# Side-chain substitutions in a minibinder against a bacterial monooxygenase

The target was an antibiotic biosynthesis monooxygenase from Bacteroidota.

Target sequence: MLIRIVRMTFVAEQVPAFLELFRQSEHRIRQQPGCRHLELWQDADNPATYCTHSHWDDAAALDAYRKSALFGEVWPATKRLFAAPPVAFSVTQVL

Starting binder sequence: NKKKKRKKAEKLIDEMMDFLFDLDMGQFEKSDEEIDKELDELVDDAYAFINELRNSGDDDVSDQDLKRLETFASALQEIREERRQ

A model of the two together, with the target as the first chain:
């Protein structure tokens, strides 16, 4: 199982637009082949900073999502709302 | 006509963001040399455009987009400095 974390900082006035976009998209992302989990977290100190936490069967499943039509729709719409570059990484569980 | 510089700002922000995301994803059809060349070009292009906007007082790029340009350019500059060490 691959765990994917993406931390995004939005223009503060665009946070409602991001939340609505995520609400409209999240069920379709959860239905992607190999997606096993999807959560949205808010930074405890910065209300304009959010993290997605997702689980994928493997790196190939995540890669297939990123090449999907859904990602090609959602990512450009999301990135227009960023105030700063996102931080993203993938990990595997050790213990 | 507000659209040409505004579109250039949006394009540069997109290019910088896509570059950062490709580095993170480990998309490495490119050598370190090619990566460093593209990084240099992006940072140089971004700061040249930021300076142009500051000197002209151009109103067709919003304060928000100018701030975004500066933030993304600064992030790429930090990466360039780290990679040169």
């Amino acid at each position: 199982m691959l765990i994917r974390i993406v931390r995004m900082t939005f223009v503060a006035e665009q946070v409602p637009a991001f939340l609505e976009l995520f609400r409209q998209s999240e069920h379709r992302i959860r239905q992607q082949p190999g997606c096993r989990h999807l959560e949205l977290w808010q930074d405890a100190d910065n209300p304009a900073t959010y993290c997605t936490h997702s689980h994928w069967d493997d790196a190939a499943a995540l890669d297939a999502y990123r090449k999907s039509a859904l990602f090609g729709e959602v990512w450009p719409a999301t990135k227009r709302l960023f105030a700063a570059p996102p931080v993203a990484f993938s990990v595997t569980q050790v213990l | 006509n507000k659209k040409k510089k505004r579109k250039k700002a949006e394009k540069l922000i997109d290019e910088m963001m896509d570059f950062l995301f490709d580095l993170d994803m480990g998309q490495f059809e490119k050598s370190d040399e090619e990566i460093d060349k593209e990084l240099d070009e992006l940072v140089d292009d971004a700061y040249a455009f930021i300076n142009e906007l500051r000197n002209s007082g151009d109103d067709d790029v919003s304060d928000q987009d100018l701030k975004r340009l500066e933030t993304f350019a600064s992030a790429l500059q930090e990466i360039r400095e780290e990679r040169r060490q």

All structures and changes in binding described here came from computational prediction, not from experiment.

## 1. D24A

The predicted effect of D24A was strongly positive. In the binder's first helix, D24 had formed a salt bridge with target R4 and rested against target A88. Alanine instead packed against target P86. Nearby, binder F21 gained contact with target K79 and F82, while binder M25 traded its packing on target R66 for V6.

Burying a carboxylate means stripping away its water, a cost that a salt bridge does not always repay. A small nonpolar residue may have avoided that cost and let the helix settle more snugly. This mutant became the baseline.

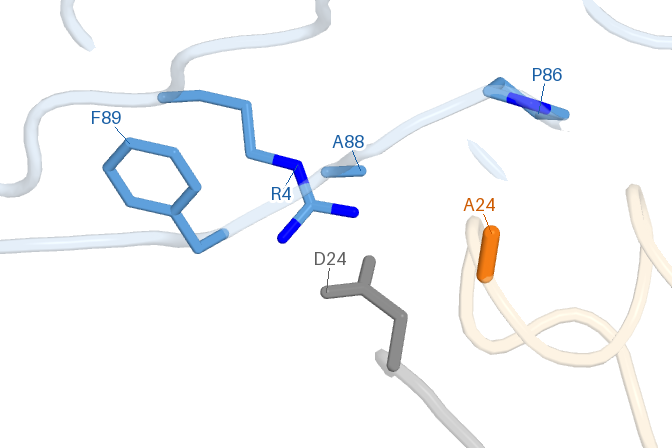
D24A near target R4, P86, A88 and F89, with the old side chain in gray, the new one in orange and target residues in blue. Here and below, any dashes link polar atoms that lie close in one sampled model; the text goes by what most predictions agree on, which may be fewer bonds.

## 2. D18W/Q27E

D18W/Q27E was expected to reduce affinity sharply. Binder D18, in helix 1, had formed salt bridges with target K79 and R80. Binder Q27, in the following loop, had hydrogen-bonded to the backbone of target R66 and leaned on target F71. The mutant could not be placed reliably, so its new contacts were unknown. Replacing an acid with a bulky neutral ring beside basic residues was plausibly costly, but either substitution could have contributed. Neither was kept.

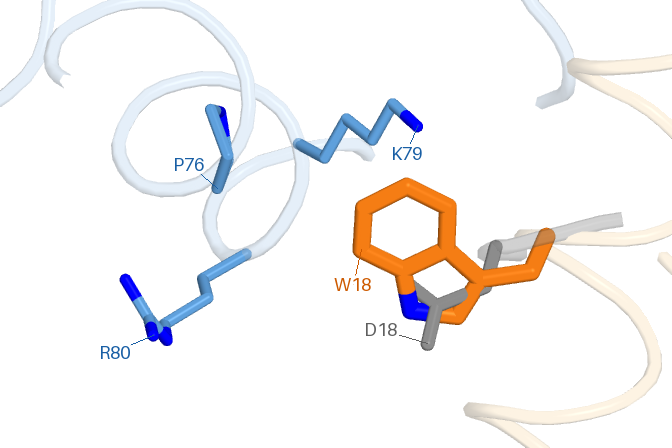
D18W beside target P76, K79 and R80.

## 3. Q27W/T71V

For Q27W/T71V, the predicted effect was strongly negative. The tryptophan lay against target R66, without the glutamine's backbone hydrogen bond or its contact with target F71. In binder helix 3, valine met target A84 just as threonine had.

Although binder M25 picked up target R4, the contacts of binder F21 with target K79 and F82 disappeared, as did that of binder A24 with target P86. A bulky loop residue may have unseated helix 1, though this pair alone could not establish that. The baseline stood.

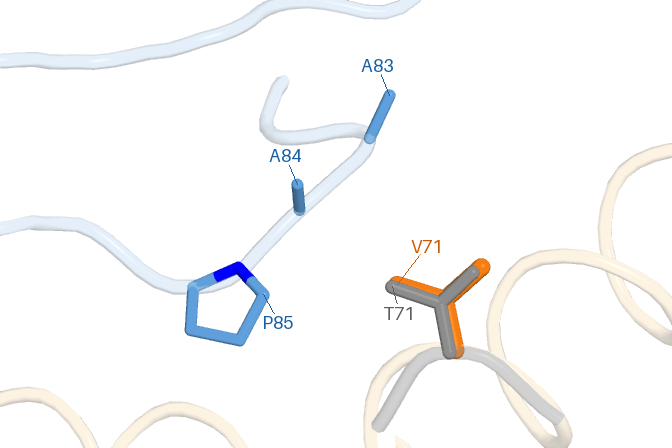
T71V with target A83, A84 and P85.

## 4. D18E/F21V

A large reduction in affinity was expected from D18E/F21V, both in helix 1. Glutamate kept the salt bridge to target K79 but not to R80. The ring of binder F21 had touched target F71, W75, K79 and F82, whereas valine reached only W75 and P86. Binder M25 also lost target V6 and F71. A short, branched side chain probably covered this aromatic patch poorly, although the altered charge pairing may have mattered too. The mutant was set aside.

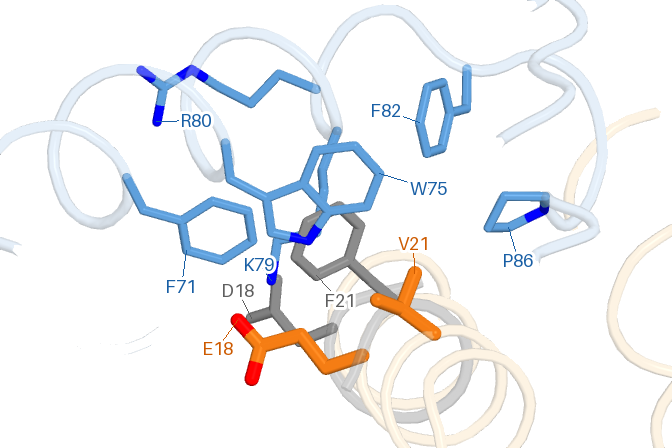
F21V and D18E among target F71, W75, K79, R80, F82 and P86.

## 5. M25S/A75L

M25S/A75L had a strongly negative predicted effect. Binder M25 had packed against target V6 and F71, with its backbone hydrogen-bonded to target R66; serine only grazed target A88. In helix 3, leucine made fuller contact with target P85 than alanine had.

The binder shifted, and its F21 left target F71, K79 and F82. New contacts, from binder M17 and F21 to target P86 and from binder D14 to target K79, evidently did not compensate. Lost methionine packing or crowding by leucine could each have driven the movement. Both substitutions were dropped.

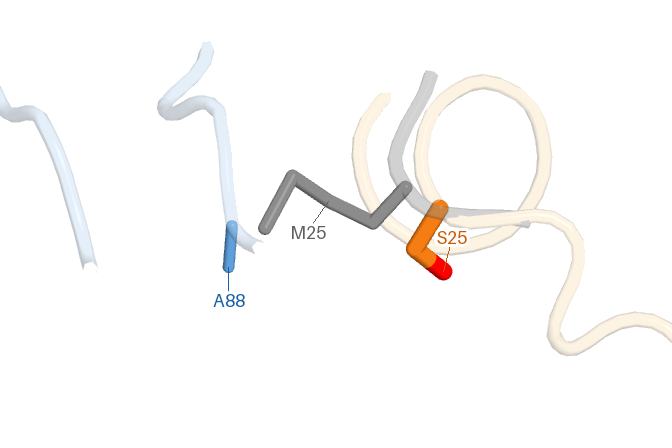
M25S near target A88, with the old binder laid onto the new pose.

## 6. F21S

On its own, F21S was expected to reduce affinity greatly. Where phenylalanine had nestled among target F71, W75, K79 and F82, serine merely brushed W75, K79 and P86. This substitution isolated the importance of position 21: a small polar group presumably could not replace the ring's broad hydrophobic surface. The baseline kept F21.

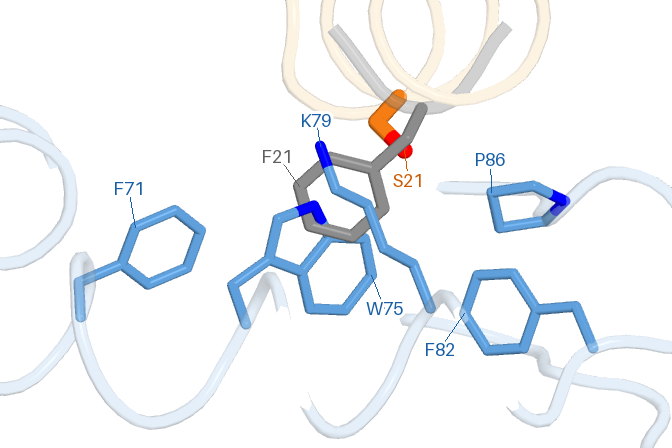
F21S with target F71, W75, K79, F82 and P86.

## 7. Q27E

The predicted effect of Q27E alone was strongly negative. Glutamate packed against target R66 and formed a salt bridge with it, replacing the glutamine's hydrogen bond to that residue's backbone and its contact with target F71. Meanwhile, binder F21 lost target K79 and F82, and binder A24 lost target P86. On this baseline, the new charge pair seemed to come at the expense of helix 1 packing, and it was not adopted.

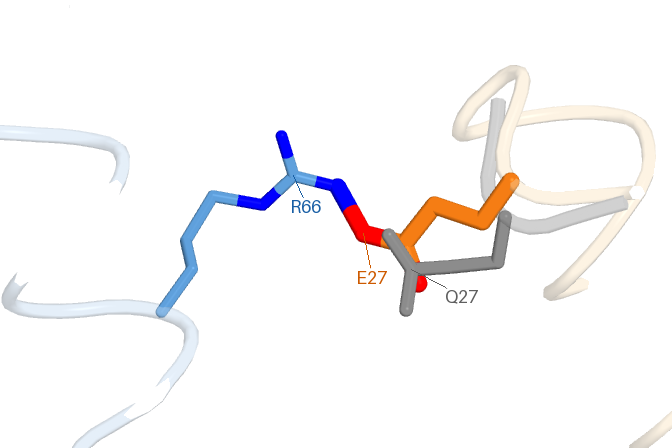
Q27E beside target R66, with the old binder superimposed on the new pose.

## 8. F21Y/Q27L

F21Y/Q27L was expected to reduce affinity by a wide margin, leaving the baseline unchanged. No dependable bound arrangement emerged, so contacts could not explain the result. Tyrosine added a hydroxyl to a ring that had faced the target's aromatic patch, while leucine removed the amide that had bonded to the backbone of target R66. Either might have been unfavorable.

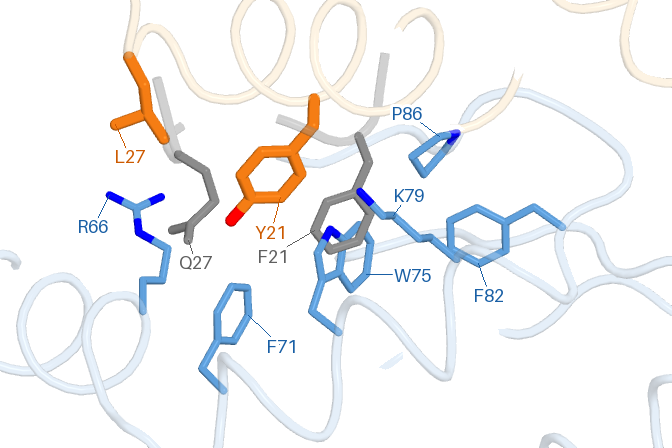
F21Y and Q27L with target R66, F71, W75, K79, F82 and P86.

## 9. D18K/Q64L

With D18K/Q64L, the predicted effect was large and negative. Binder D18 had paired with target K79 and R80, and binder Q64, in helix 3, had rested on target V11. The mutant's position on the target was too uncertain to assign contacts. Repulsion between the new lysine and the target's basic residues was a reasonable suspect, but the leucine's share was not separated out. The pair was discarded.

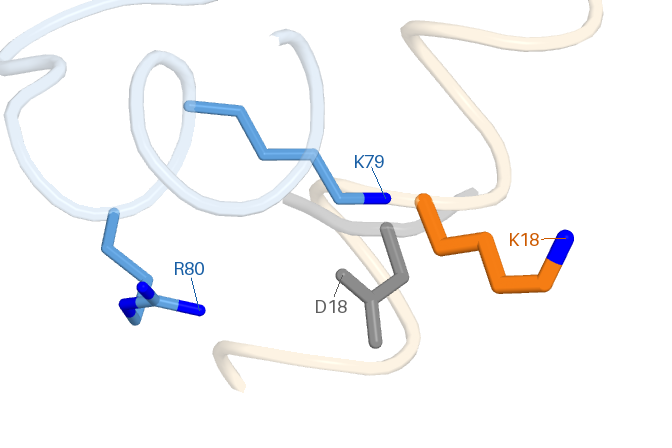
D18K next to target K79 and R80.

## 10. G26W

Affinity was expected to fall steeply with G26W. The loop glycine had only skimmed target R66, and tryptophan found no consistent partner. The binder moved, separating its F21 from target K79 and F82 and its A24 from target P86. Glycine allows backbone shapes that other residues resist, so it may have supported the interface by shaping the loop or simply leaving room. It was retained.

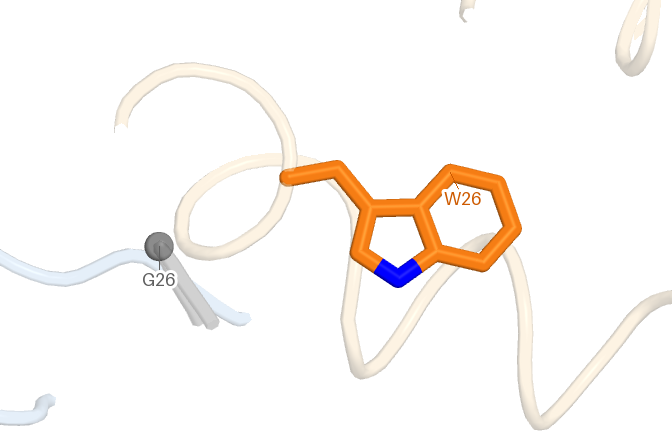
G26W, with the old binder laid onto the new pose and no target residue close enough to be drawn.

## 11. D32E/T71V

The predicted effect of D32E/T71V was essentially neutral. Binder position 32, in helix 2, had no lasting contact with the target as either acid. At position 71, the similarly shaped valine preserved threonine's packing against target A84. The hydroxyl therefore appeared dispensable, which suggested Q27W as the likelier problem in mutant 3. With nothing gained, the baseline stayed.

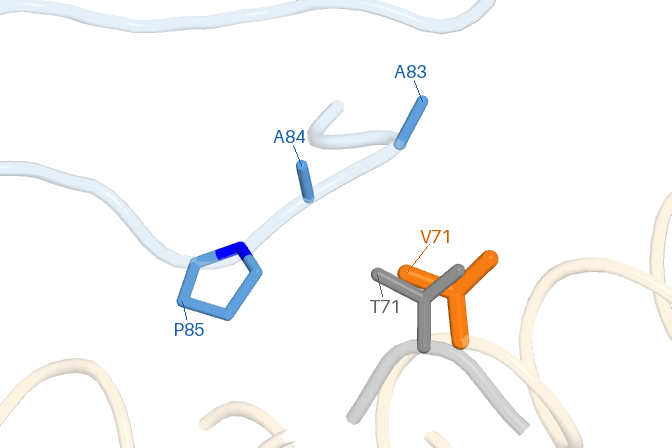
T71V alongside target A83, A84 and P85.

## 12. M17F

M17F was expected to reduce affinity severely and was not carried forward. From helix 1, methionine had packed against target K79, R80 and F82. The mutant had no trustworthy placement from which to read new contacts. Phenylalanine is also hydrophobic, but its wide, rigid ring may not have fitted the space available.

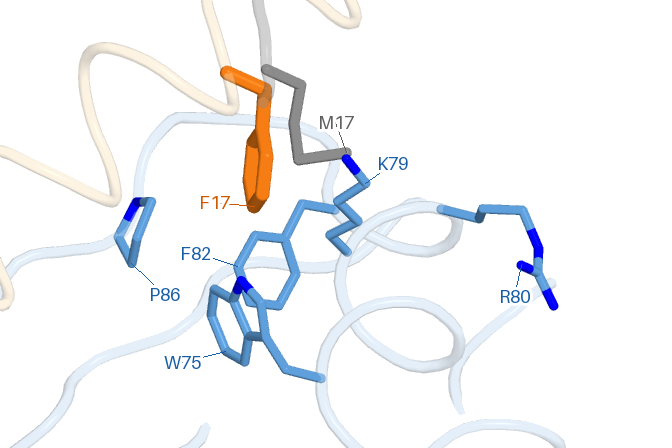
M17F among target W75, K79, R80, F82 and P86.

## 13. L23R/Q64E

L23R/Q64E was expected to enhance affinity. Binder position 23, in helix 1, made no persistent target contact before or after, and glutamate at position 64 lay against target V11 as glutamine had. Elsewhere, the backbone of binder M25 gained a hydrogen bond to target R4. These contacts did not clearly explain the gain, and neither substitution could be credited alone. Both joined D24A in the baseline.

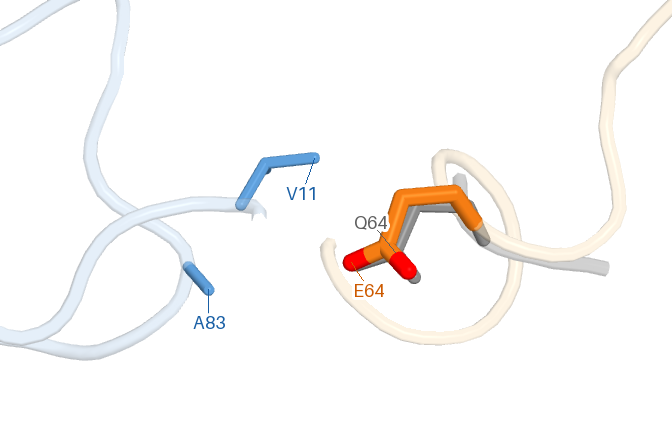
Q64E near target V11 and A83.

## 14. M17I/Q27E

For M17I/Q27E, the predicted effect was positive. Isoleucine held on to target K79 and F82 but gave up target P86, which methionine had touched in the current baseline. Binder Q27 had packed against target F71, whereas glutamate made only glancing contact with target R66. In helix 3, binder F72 gained contact with target F82.

Q27E had been strongly unfavorable in mutant 7, but here it formed no salt bridge and binder F21 kept its packing. Its effect may have depended on the surrounding substitutions, or isoleucine may have outweighed its cost. The pair entered the baseline together.

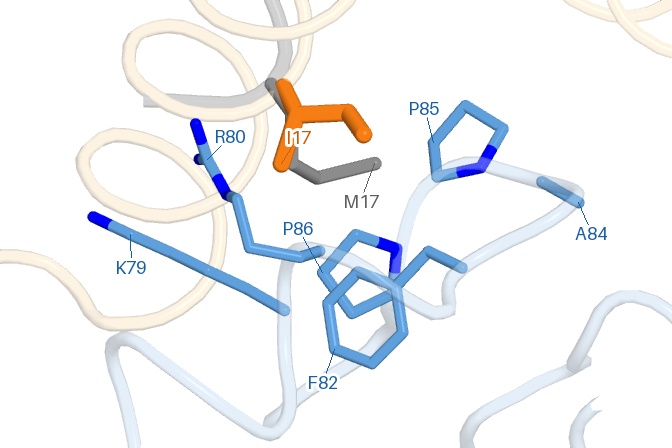
M17I with target K79, R80, F82, A84, P85 and P86.

## 15. A24T/R68Y

A24T/R68Y had a negative predicted effect. Instead of resting on target P86, binder residue 24 now hydrogen-bonded with target R4, A88 and S90, largely through backbone groups, and packed against target F89. In helix 3, binder R68 had touched target V11 and bonded to the backbone of target R80 and F82. Tyrosine kept the bond to F82 and packed against target F82 and A83.

The binder shifted: its I17 gained target W75 and P86, its D14 switched from target R80 to K79, and its D18 also lost R80. The added hydrogen bonds apparently did not repay the loss of anchoring around target R80, though the responsible substitution was unclear. Neither was adopted.

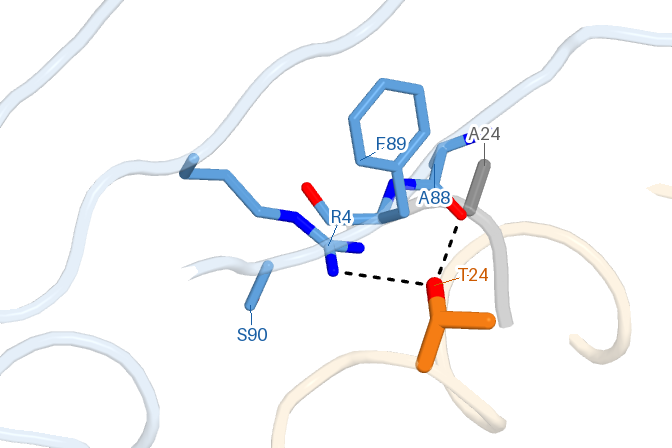
A24T near target R4, A88, F89 and S90, with the old binder overlaid on the new pose.

## 16. R68M

R68M was expected to reduce affinity. Methionine preserved the contact with target V11 but could not donate arginine's hydrogen bonds to the backbone of target R80 and F82. Binder E64 also lost target V11, and binder F72 lost target F82. The arginine's polar tip thus seemed to help hold helix 3 in place, and the baseline kept it.

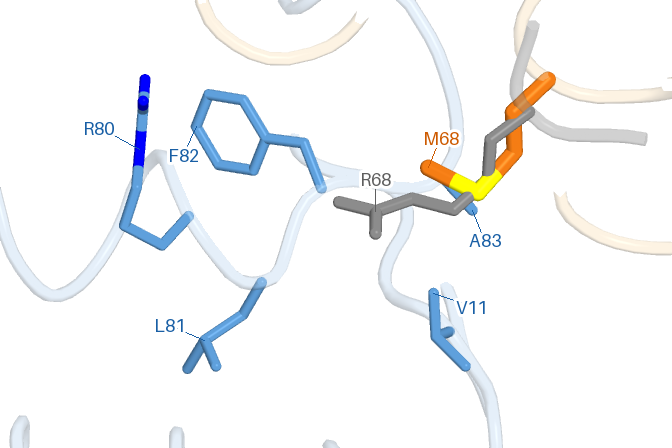
R68M with target V11, R80, L81, F82 and A83.

## The final design and what the predictions favor

The best design was mutant 14, which carried M17I/L23R/A24 in helix 1 together with Q27E and Q64E, the alanine coming from D24A. Its interface was modelled with confidence, and it was expected to have far higher affinity than the starting binder.

Final binder sequence: NKKKKRKKAEKLIDEMIDFLFDRAMGEFEKSDEEIDKELDELVDDAYAFINELRNSGDDDVSDEDLKRLETFASALQEIREERRQ

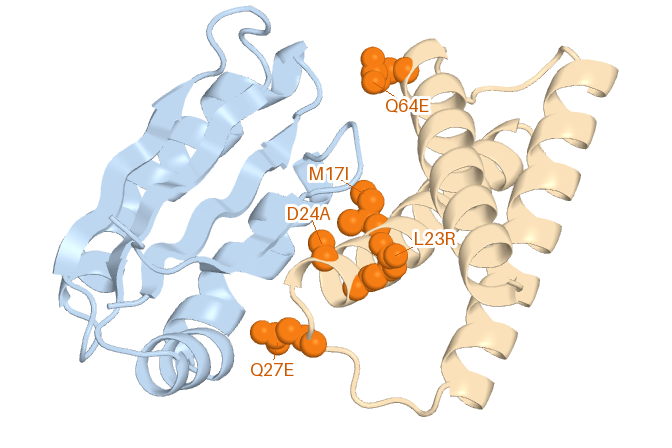
The final complex, with the target in pale blue, the binder in pale orange and side chains that differ from the start as orange spheres.

Against this target, the predictions favor a closely fitted hydrophobic face on binder helix 1. At its center is phenylalanine at position 21, against target F71, W75, K79 and F82. Around it sit an aliphatic residue at 17, leucine at 20 on target P85, a small alanine at 24 on target P86, and methionine at 25, which finished against target W75 and A88. Aspartates at binder positions 14 and 18 complement the basic edge formed by target K79 and R80.

On helix 3, the predictions favor arginine at 68 to engage the target backbone. Binder F72 covers target F82 through P85, although it was never varied, and either threonine or valine appears to suit position 71.

They argue against shrinking binder F21, placing phenylalanine at 17 or adding bulk at loop position 26. Paired substitutions also cast doubt on replacing binder D18 or M25 and on tryptophan at 27. Above all, they disfavor a new salt bridge or hydrogen bond when it comes at the cost of the surrounding fit.